The target is a glycosyl transferase family 1 domain-containing protein from Thermodesulfobacteriota.

Target sequence: MLVGALGNIRPAKGYDSLLKAARIVVDNYPNTYFAVAGEGKGEIFEKLVDLKQELGLNNNFFFIGHHSNPAKFLNNLDIFVLSSLSEGFSISTIEAMASSLPIVATKCGGPEEIISDDIDGVLAGAGNPRDIADAIMMLLASAELRGQIAKNASLTANAKFSNQAMIGNYSTLYTSFEDRFRRWRWS

Starting nanobody, numbered sequentially along its chain: QVKLEESGGGLVQAGGSLRLSCAASGSISDIFAMGWFRQAPGKEREFVADIYPVLNLIYYADSVKGRFTIYRDNYKNTVYLQMNSLKPEDTAVYYCNALDNSTNKHYWGQGTQVTVSS

The predicted pose of the binder on its target:
Amino acid sequence: MLVGALGNIRPAKGYDSLLKAARIVVDNYPNTYFAVAGEGKGEIFEKLVDLKQELGLNNNFFFIGHHSNPAKFLNNLDIFVLSSLSEGFSISTIEAMASSLPIVATKCGGPEEIISDDIDGVLAGAGNPRDIADAIMMLLASAELRGQIAKNASLTANAKFSNQAMIGNYSTLYTSFEDRFRRWRWS
Amino acid sequence: QVKLEESGGGLVQAGGSLRLSCAASGSISDIFAMGWFRQAPGKEREFVADIYPVLNLIYYADSVKGRFTIYRDNYKNTVYLQMNSLKPEDTAVYYCNALDNSTNKHYWGQGTQVTVSS
């Protein structure tokens, strides 16, 4: 099974928490793979690569870099994870929901306003690797639960785009369209 | 240490085809992705395609999508780039690239010239 995250590598994305969660998940589900799509560079990224190696995750966890086709990446996932410590608005959560993905997201300022816990996604404590791992493993353990959450996520994403974004602000919607590449590189 | 050897470049007329090969050798147990970049004279090196076998992921640059196909064989740690419907703007030095998961560092081949005449 492939668990994926989107966003350029920065401290607010909480990829250190995701790495620690992945260690727990792989201990129980050794055929689970993790991929992070996003640009990483500099000391912050090098420390994450070192942590991945220290945790013994070189066979299960991959930083794949930036790719211009986020829909292609999402369509290959079995589970989407947002591990952020802080998010104001999570476009990637909405895009993953619209792709009918089962989602784990941290309660970090944005996702809890979109997701109804255990209905259209699974909420986990921000900065809590055990809680993130437990949420991932709940989805790994049940194909029926994954299917139900994915279906509900798609319905929620469609409703949020149809009713709130379009009604609330036309200019914001078109600005978000043009910002898609930029947010993909860093969110 | 990883060594990458490209082959299969050459001169071809527009609309023609070439197949590039890249064989990886040395300390390759941590290589999890292989791919191709290209550089035309006076331009920056640009991404062409890559493959992540363990993840079952393949990516293409928009400029080559539908014309180029990347694939690997399991037997020789070799990646191929099948280039169809070649255009003069595809003229470049093509570089093989490999990504090491333990360090997340890139390894590069010496390049192979592809020239597409009109």

Every structure and binding verdict here comes from calculation rather than experiment.

## Candidate 1

The nanobody changes leucine 55 to methionine and isoleucine 58 to aspartate in its CDR2 loop, and asparagine 104 to valine in CDR3. Predicted affinity is far lower, and the model cannot place the binder reliably. In the starting design, which remains the current lead, Leu55 rests on target Phe62 and Ile58 grazes target Lys72. Binder Asn104 lies against the target's helical Phe45 and Val49 and hydrogen-bonds to its Lys52 and Phe63 backbone. Valine's side chain cannot make those bonds, but any of the changes could be responsible.

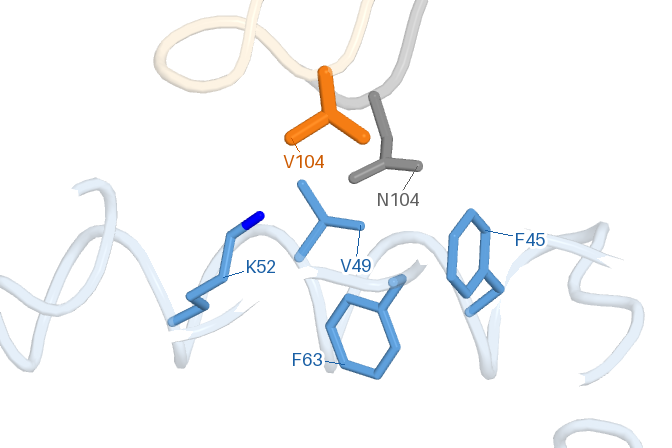
Asparagine 104 (gray) to valine (orange), overlaid on the earlier pose, with target Phe45, Val49, Lys52 and Phe63 in blue. In every panel, a dashed line is a polar contact in that particular model; the text goes by what most predictions agree on, which may be fewer bonds.

## Candidate 2

Asparagine 104 to tryptophan, alone, is strongly disfavored by the calculation and is dropped. No dependable pose emerges. The large indole probably fits poorly where the small amide bridges target Lys52 and Phe63.

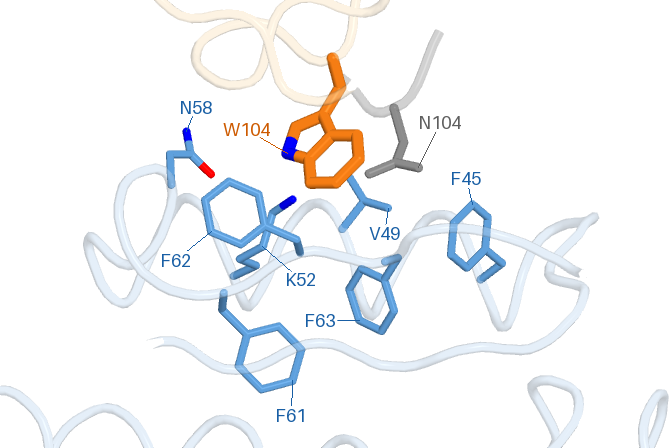
Asparagine 104 to tryptophan, overlaid on the earlier pose near target Phe45, Val49 and Lys52.

## Candidate 3

Tyrosine 52 to phenylalanine, in CDR2, is predicted to be beneficial and joins the current lead. The ring still lies against target Ile64 and His67, but gives up its hydrogen bonds to both. Binder Asp50 gains contact with target His67, and binder Leu55 with target Tyr33. Burying a hydroxyl means stripping away its water, and the old bonds may not repay that cost.

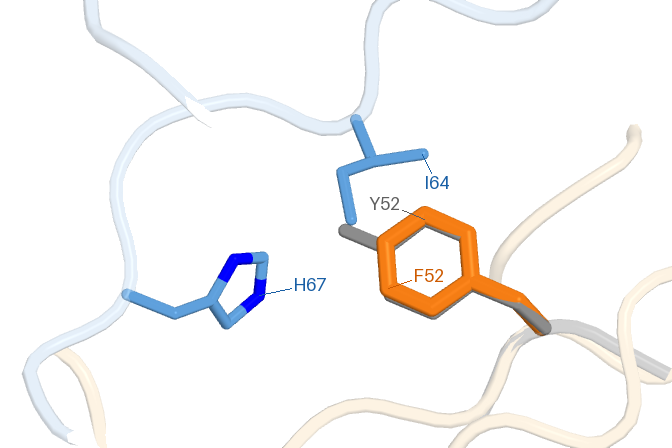
Tyrosine 52 to phenylalanine, beside target Ile64 and His67.

## Candidate 4

With phenylalanine 52 to isoleucine, leucine 55 to methionine and leucine 57 to asparagine, the design is far less likely to bind, by the model, and is set aside. Its placement is uncertain. In the current lead, these CDR2 residues together cover target Tyr33, Phe62, Ile64, His67 and Asn76, so the combination may disturb too much packing.

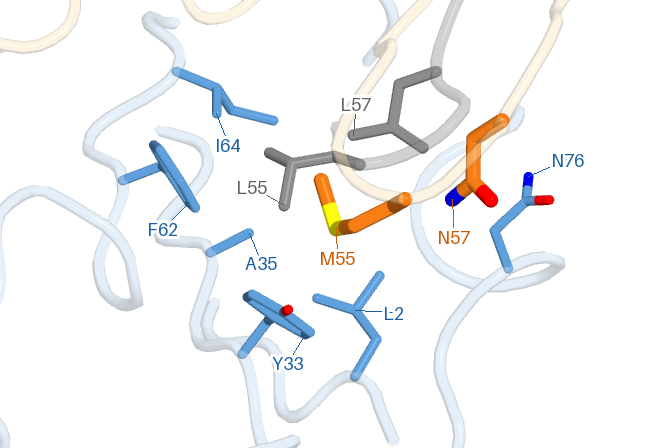
Leucine 55 to methionine and leucine 57 to asparagine, near target Tyr33, Phe62 and Asn76.

## Candidate 5

Tyrosine 59 to phenylalanine, in CDR2, raises predicted affinity and is carried forward. Either ring touches target Ile64, His67, Lys72 and Phe73, so the contacts do not explain the gain. This patch may simply prefer a less polar ring.

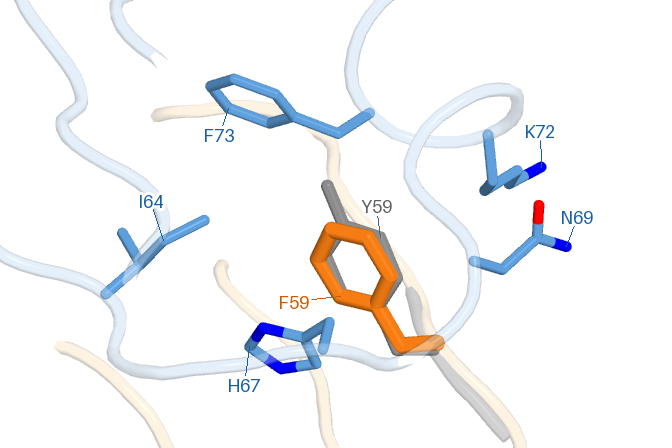
Tyrosine 59 to phenylalanine, among target Ile64, His67, Lys72 and Phe73.

## Candidate 6

Phenylalanine 52 to leucine, leucine 55 to methionine and CDR3's serine 102 to glycine together lower predicted affinity, and none is kept. Binder Leu52 holds on to target Ile64 but loses His67. Met55 keeps target Phe62 while trading Tyr33 for Leu2 and Ile64, and position 102 stays peripheral. Losing the ring against histidine is a plausible cause, though not an isolated one.

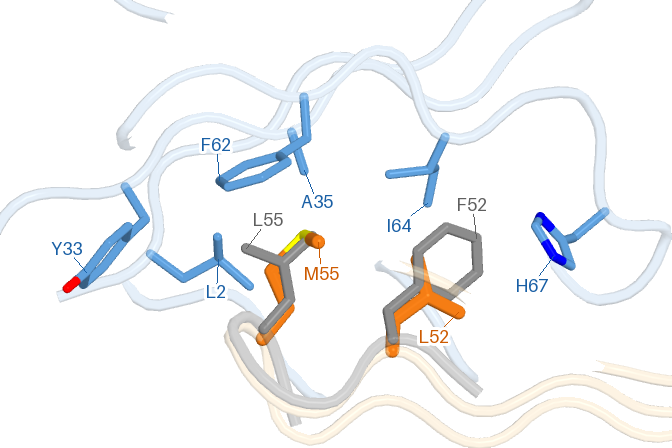
Leucine 55 to methionine and phenylalanine 52 to leucine, near target Phe62, Ile64 and His67.

## Candidate 7

Serine 102 to tyrosine is predicted to be neutral, so serine stays. Serine only brushes target Val49, Gln53 and Asn58, whereas tyrosine leans on Gln53 and bonds to it through the binder's backbone. Extra contacts need not improve a design.

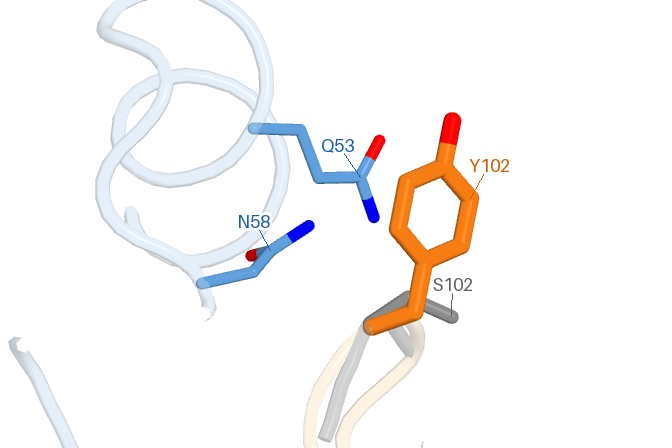
Serine 102 to tyrosine, beside target Gln53 and Asn58.

## Candidate 8

Leucine 55 to asparagine, asparagine 101 to alanine and serine 102 to aspartate are predicted to be strongly deleterious and are discarded. The model finds no convincing arrangement. In the current lead, CDR3's Asn101 hydrogen-bonds to target Lys52 and the Asn58 backbone and touches Phe62. Alanine lacks its amide, while Asn55 puts a polar group where leucine meets target Tyr33 and Phe62. Either could matter, as could the new charge.

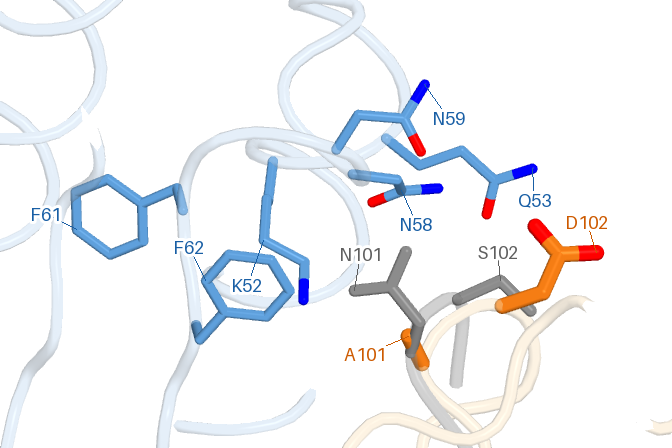
Asparagine 101 to alanine and serine 102 to aspartate, overlaid on the earlier pose near target Lys52, Asn58 and Phe62.

## Candidate 9

Phenylalanine 32 to isoleucine, in CDR1, leaves predicted affinity about the same and is not adopted. Both side chains sit against target Phe62, suggesting that a nonpolar group suffices here without a ring.

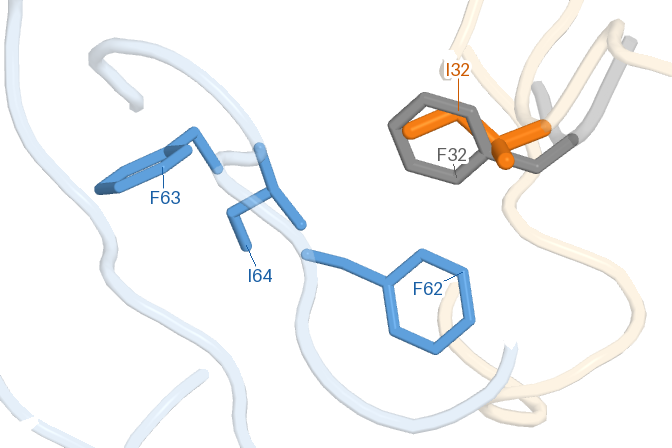
Phenylalanine 32 to isoleucine, near target Phe62, Phe63 and Ile64.

## Candidate 10

Isoleucine 58 to valine is neither favored nor disfavored by the calculation, and isoleucine remains. Each only skims target Lys72, so the missing carbon probably contributes little.

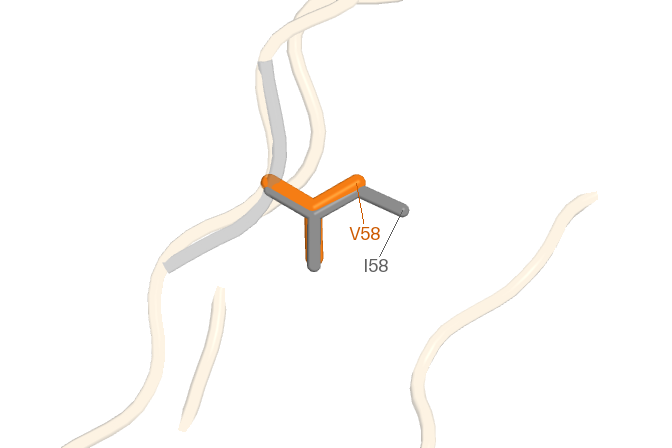
Isoleucine 58 to valine, with no target residue close enough to draw.

## Candidate 11

Phenylalanine 32 to tyrosine, asparagine 56 to isoleucine and phenylalanine 59 to arginine sharply lower predicted affinity, so the current lead stands. Tyr32 adds a hydrogen bond to target Asn59, and position 56 loses its faint touch on target Asn76. Binder Arg59 bonds to the target backbone at Ile64 and His66 but leaves Lys72 and Phe73.

Elsewhere, target His67 loses its bond to binder Asp50 and its contact with binder Phe52, and Asn104 no longer bonds to target Phe63. The new hydrogen bonds apparently cannot offset these losses.

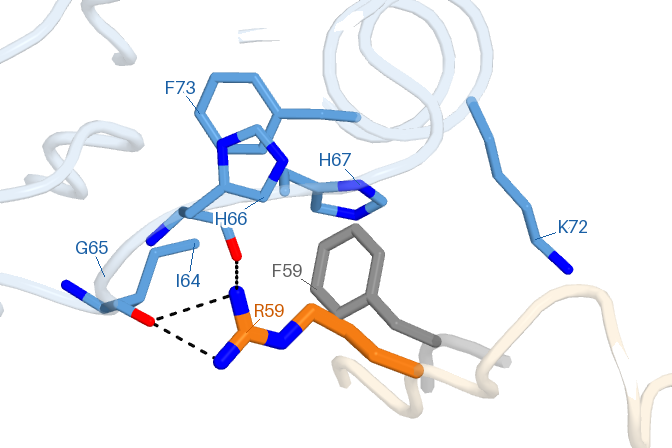
Phenylalanine 59 to arginine, near target Ile64, His66, His67 and Phe73.

## Candidate 12

Valine 54 to proline, isoleucine 58 to valine and phenylalanine 59 to arginine, all in CDR2, make binding less likely, by the model, and are dropped. Pro54 retains target Phe62 but loses Tyr33, while Val58 remains marginal. Arg59 again trades packing for bonds to the target backbone. Although binder Phe37 now reaches target His67, the Asp50 bond and Phe52 contact to that histidine disappear again, hinting that Phe59 helps seat its neighbors.

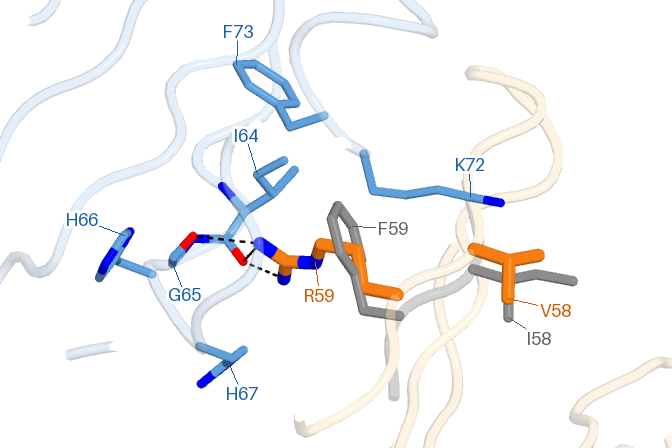
Phenylalanine 59 to arginine and isoleucine 58 to valine, near target Ile64, Gly65 and His67.

## Candidate 13

Valine 54 to aspartate is predicted to be deleterious, and valine stays. Valine nestles against Tyr33 and Phe62 on the target's strands, whereas aspartate makes no lasting contact. A carboxylate probably prefers water to this aromatic surface.

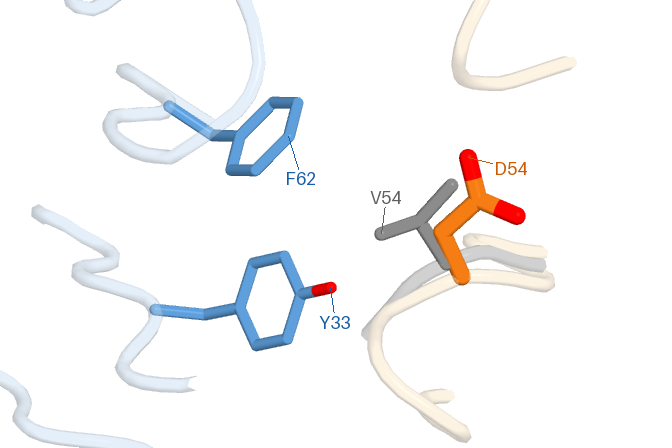
Valine 54 to aspartate, beside target Tyr33 and Phe62.

## Candidate 14

Proline 53 to glutamate, leucine 57 to tryptophan and phenylalanine 59 to tyrosine are heavily disfavored by the calculation and are not kept. Position 53 has no consistent target contact either way. Trp57 keeps target Asn76 but loses Phe73, and Tyr59 loses target Ile64 and Phe73 while gaining Asn69. Target His67 again loses the Asp50 bond and Phe52 contact, and binder Lys65 approaches target Lys72. Poorer packing and charge repulsion may both contribute.

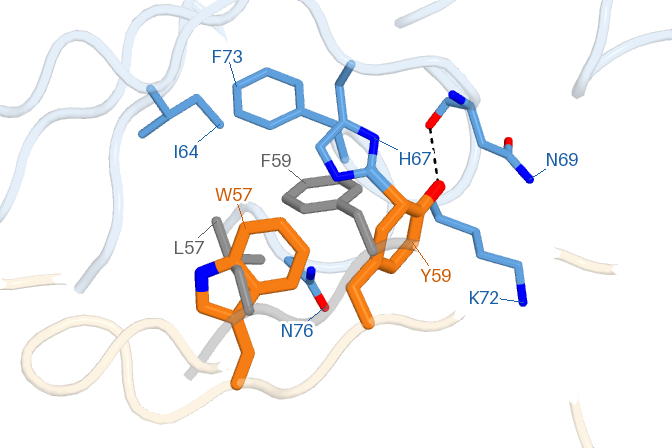
Phenylalanine 59 to tyrosine and leucine 57 to tryptophan, near target His67, Lys72, Phe73 and Asn76.

## Candidate 15

With phenylalanine 59 to glutamine, threonine 103 to tryptophan and asparagine 104 to phenylalanine, predicted affinity is much lower, and the current lead is retained. There is no trustworthy pose to inspect. The changes remove a well-packed CDR2 ring and may crowd the target helix around Val49, which binder Thr103 only grazes in the current lead.

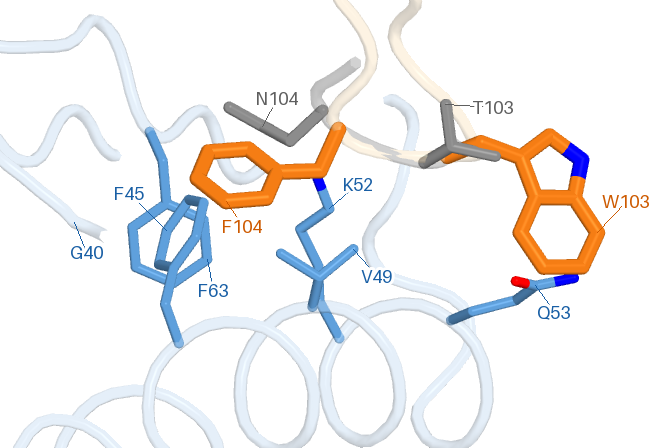
Asparagine 104 to phenylalanine and threonine 103 to tryptophan, overlaid on the earlier pose near target Phe45, Val49 and Lys52.

## Candidate 16

Aspartate 30 to phenylalanine, leucine 99 to arginine and asparagine 104 to glutamine are favored by the calculation, and all enter the current lead. In CDR1, Phe30 reaches target Asn58, where aspartate had no stable partner, and Phe32 gains target Ile64. In CDR3, Arg99 replaces a glancing contact with target Phe63 with a hydrogen bond to the Ile64 backbone. Gln104 still touches target Phe45 and Val49 but lacks asparagine's hydrogen bonds. No single change can take the credit.

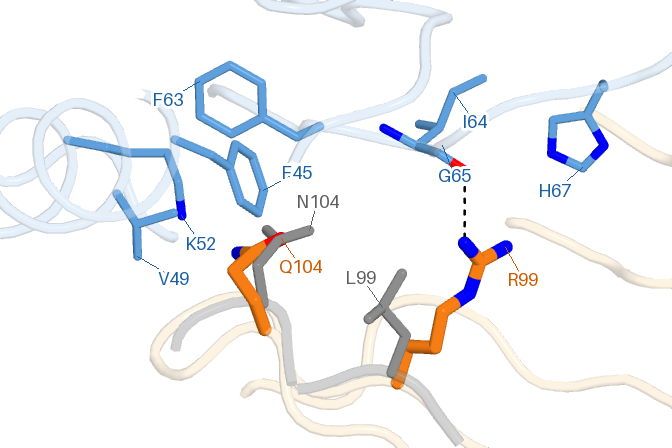
Asparagine 104 to glutamine and leucine 99 to arginine, near target Phe45, Val49, Phe63 and Ile64.

## Candidate 17

Glutamine 104 to tryptophan is predicted to be strongly deleterious, so glutamine stays. The indole still meets target Phe45 and Val49, but binder Arg99 loses its bond to target Ile64. As in candidate 2, excess bulk is a likely explanation.

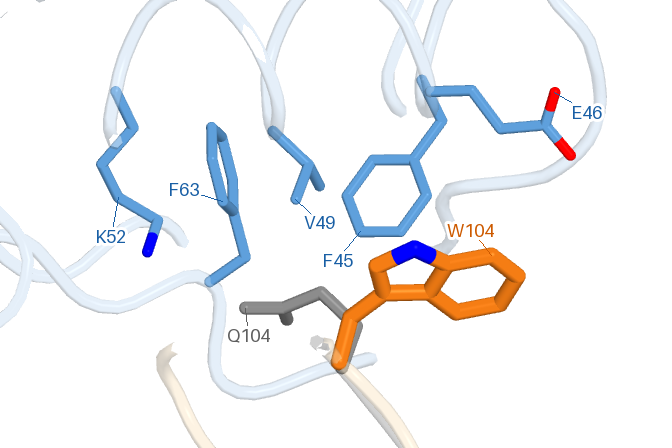
Glutamine 104 to tryptophan, near target Phe45, Val49 and Lys52.

## What the predictions favor

Candidate 16 is the best design overall, with a confidently modelled interface and far higher predicted affinity than the start. It differs from the start by Phe30, Phe52, Phe59, Arg99 and Gln104.

Final sequence: QVKLEESGGGLVQAGGSLRLSCAASGSISFIFAMGWFRQAPGKEREFVADIFPVLNLIFYADSVKGRFTIYRDNYKNTVYLQMNSLKPEDTAVYYCNARDNSTQKHYWGQGTQVTVSS

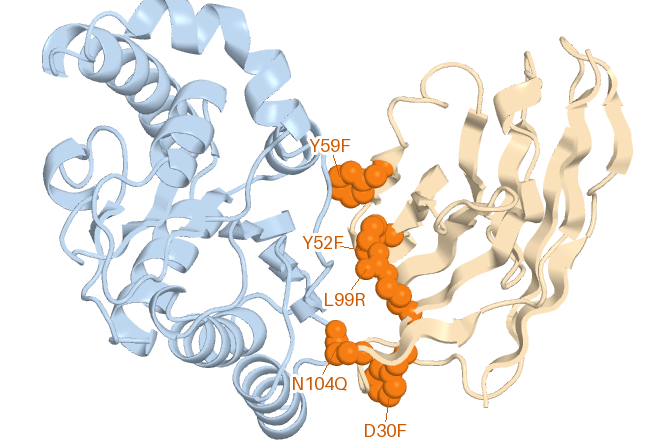
The final complex, with the target pale blue, the binder pale orange and the changed side chains as orange spheres.

The predictions favor a largely nonpolar CDR2 face. Phenylalanine beats tyrosine at binder positions 52 and 59, around target Ile64 and His67. The aliphatic Val54, Leu55 and Leu57 cover target Leu2, Tyr33, Phe62, Phe73 and Asn76, and binder position 32 accepts phenylalanine or isoleucine against Phe62.

In CDR3, they favor polar side chains: Asn101 bonding to target Lys52 and the Asn58 and Phe61 backbones, and a modest amide at 104 against target Phe45 and Val49. Arg99, Gln104 and CDR1's Phe30 are supported only as a group.

The clearest things to avoid are tryptophan at binder position 104 and aspartate at 54. Removing the rings at 52 or 59, or the amide at 101, is also disfavored by the calculation, though always alongside other changes.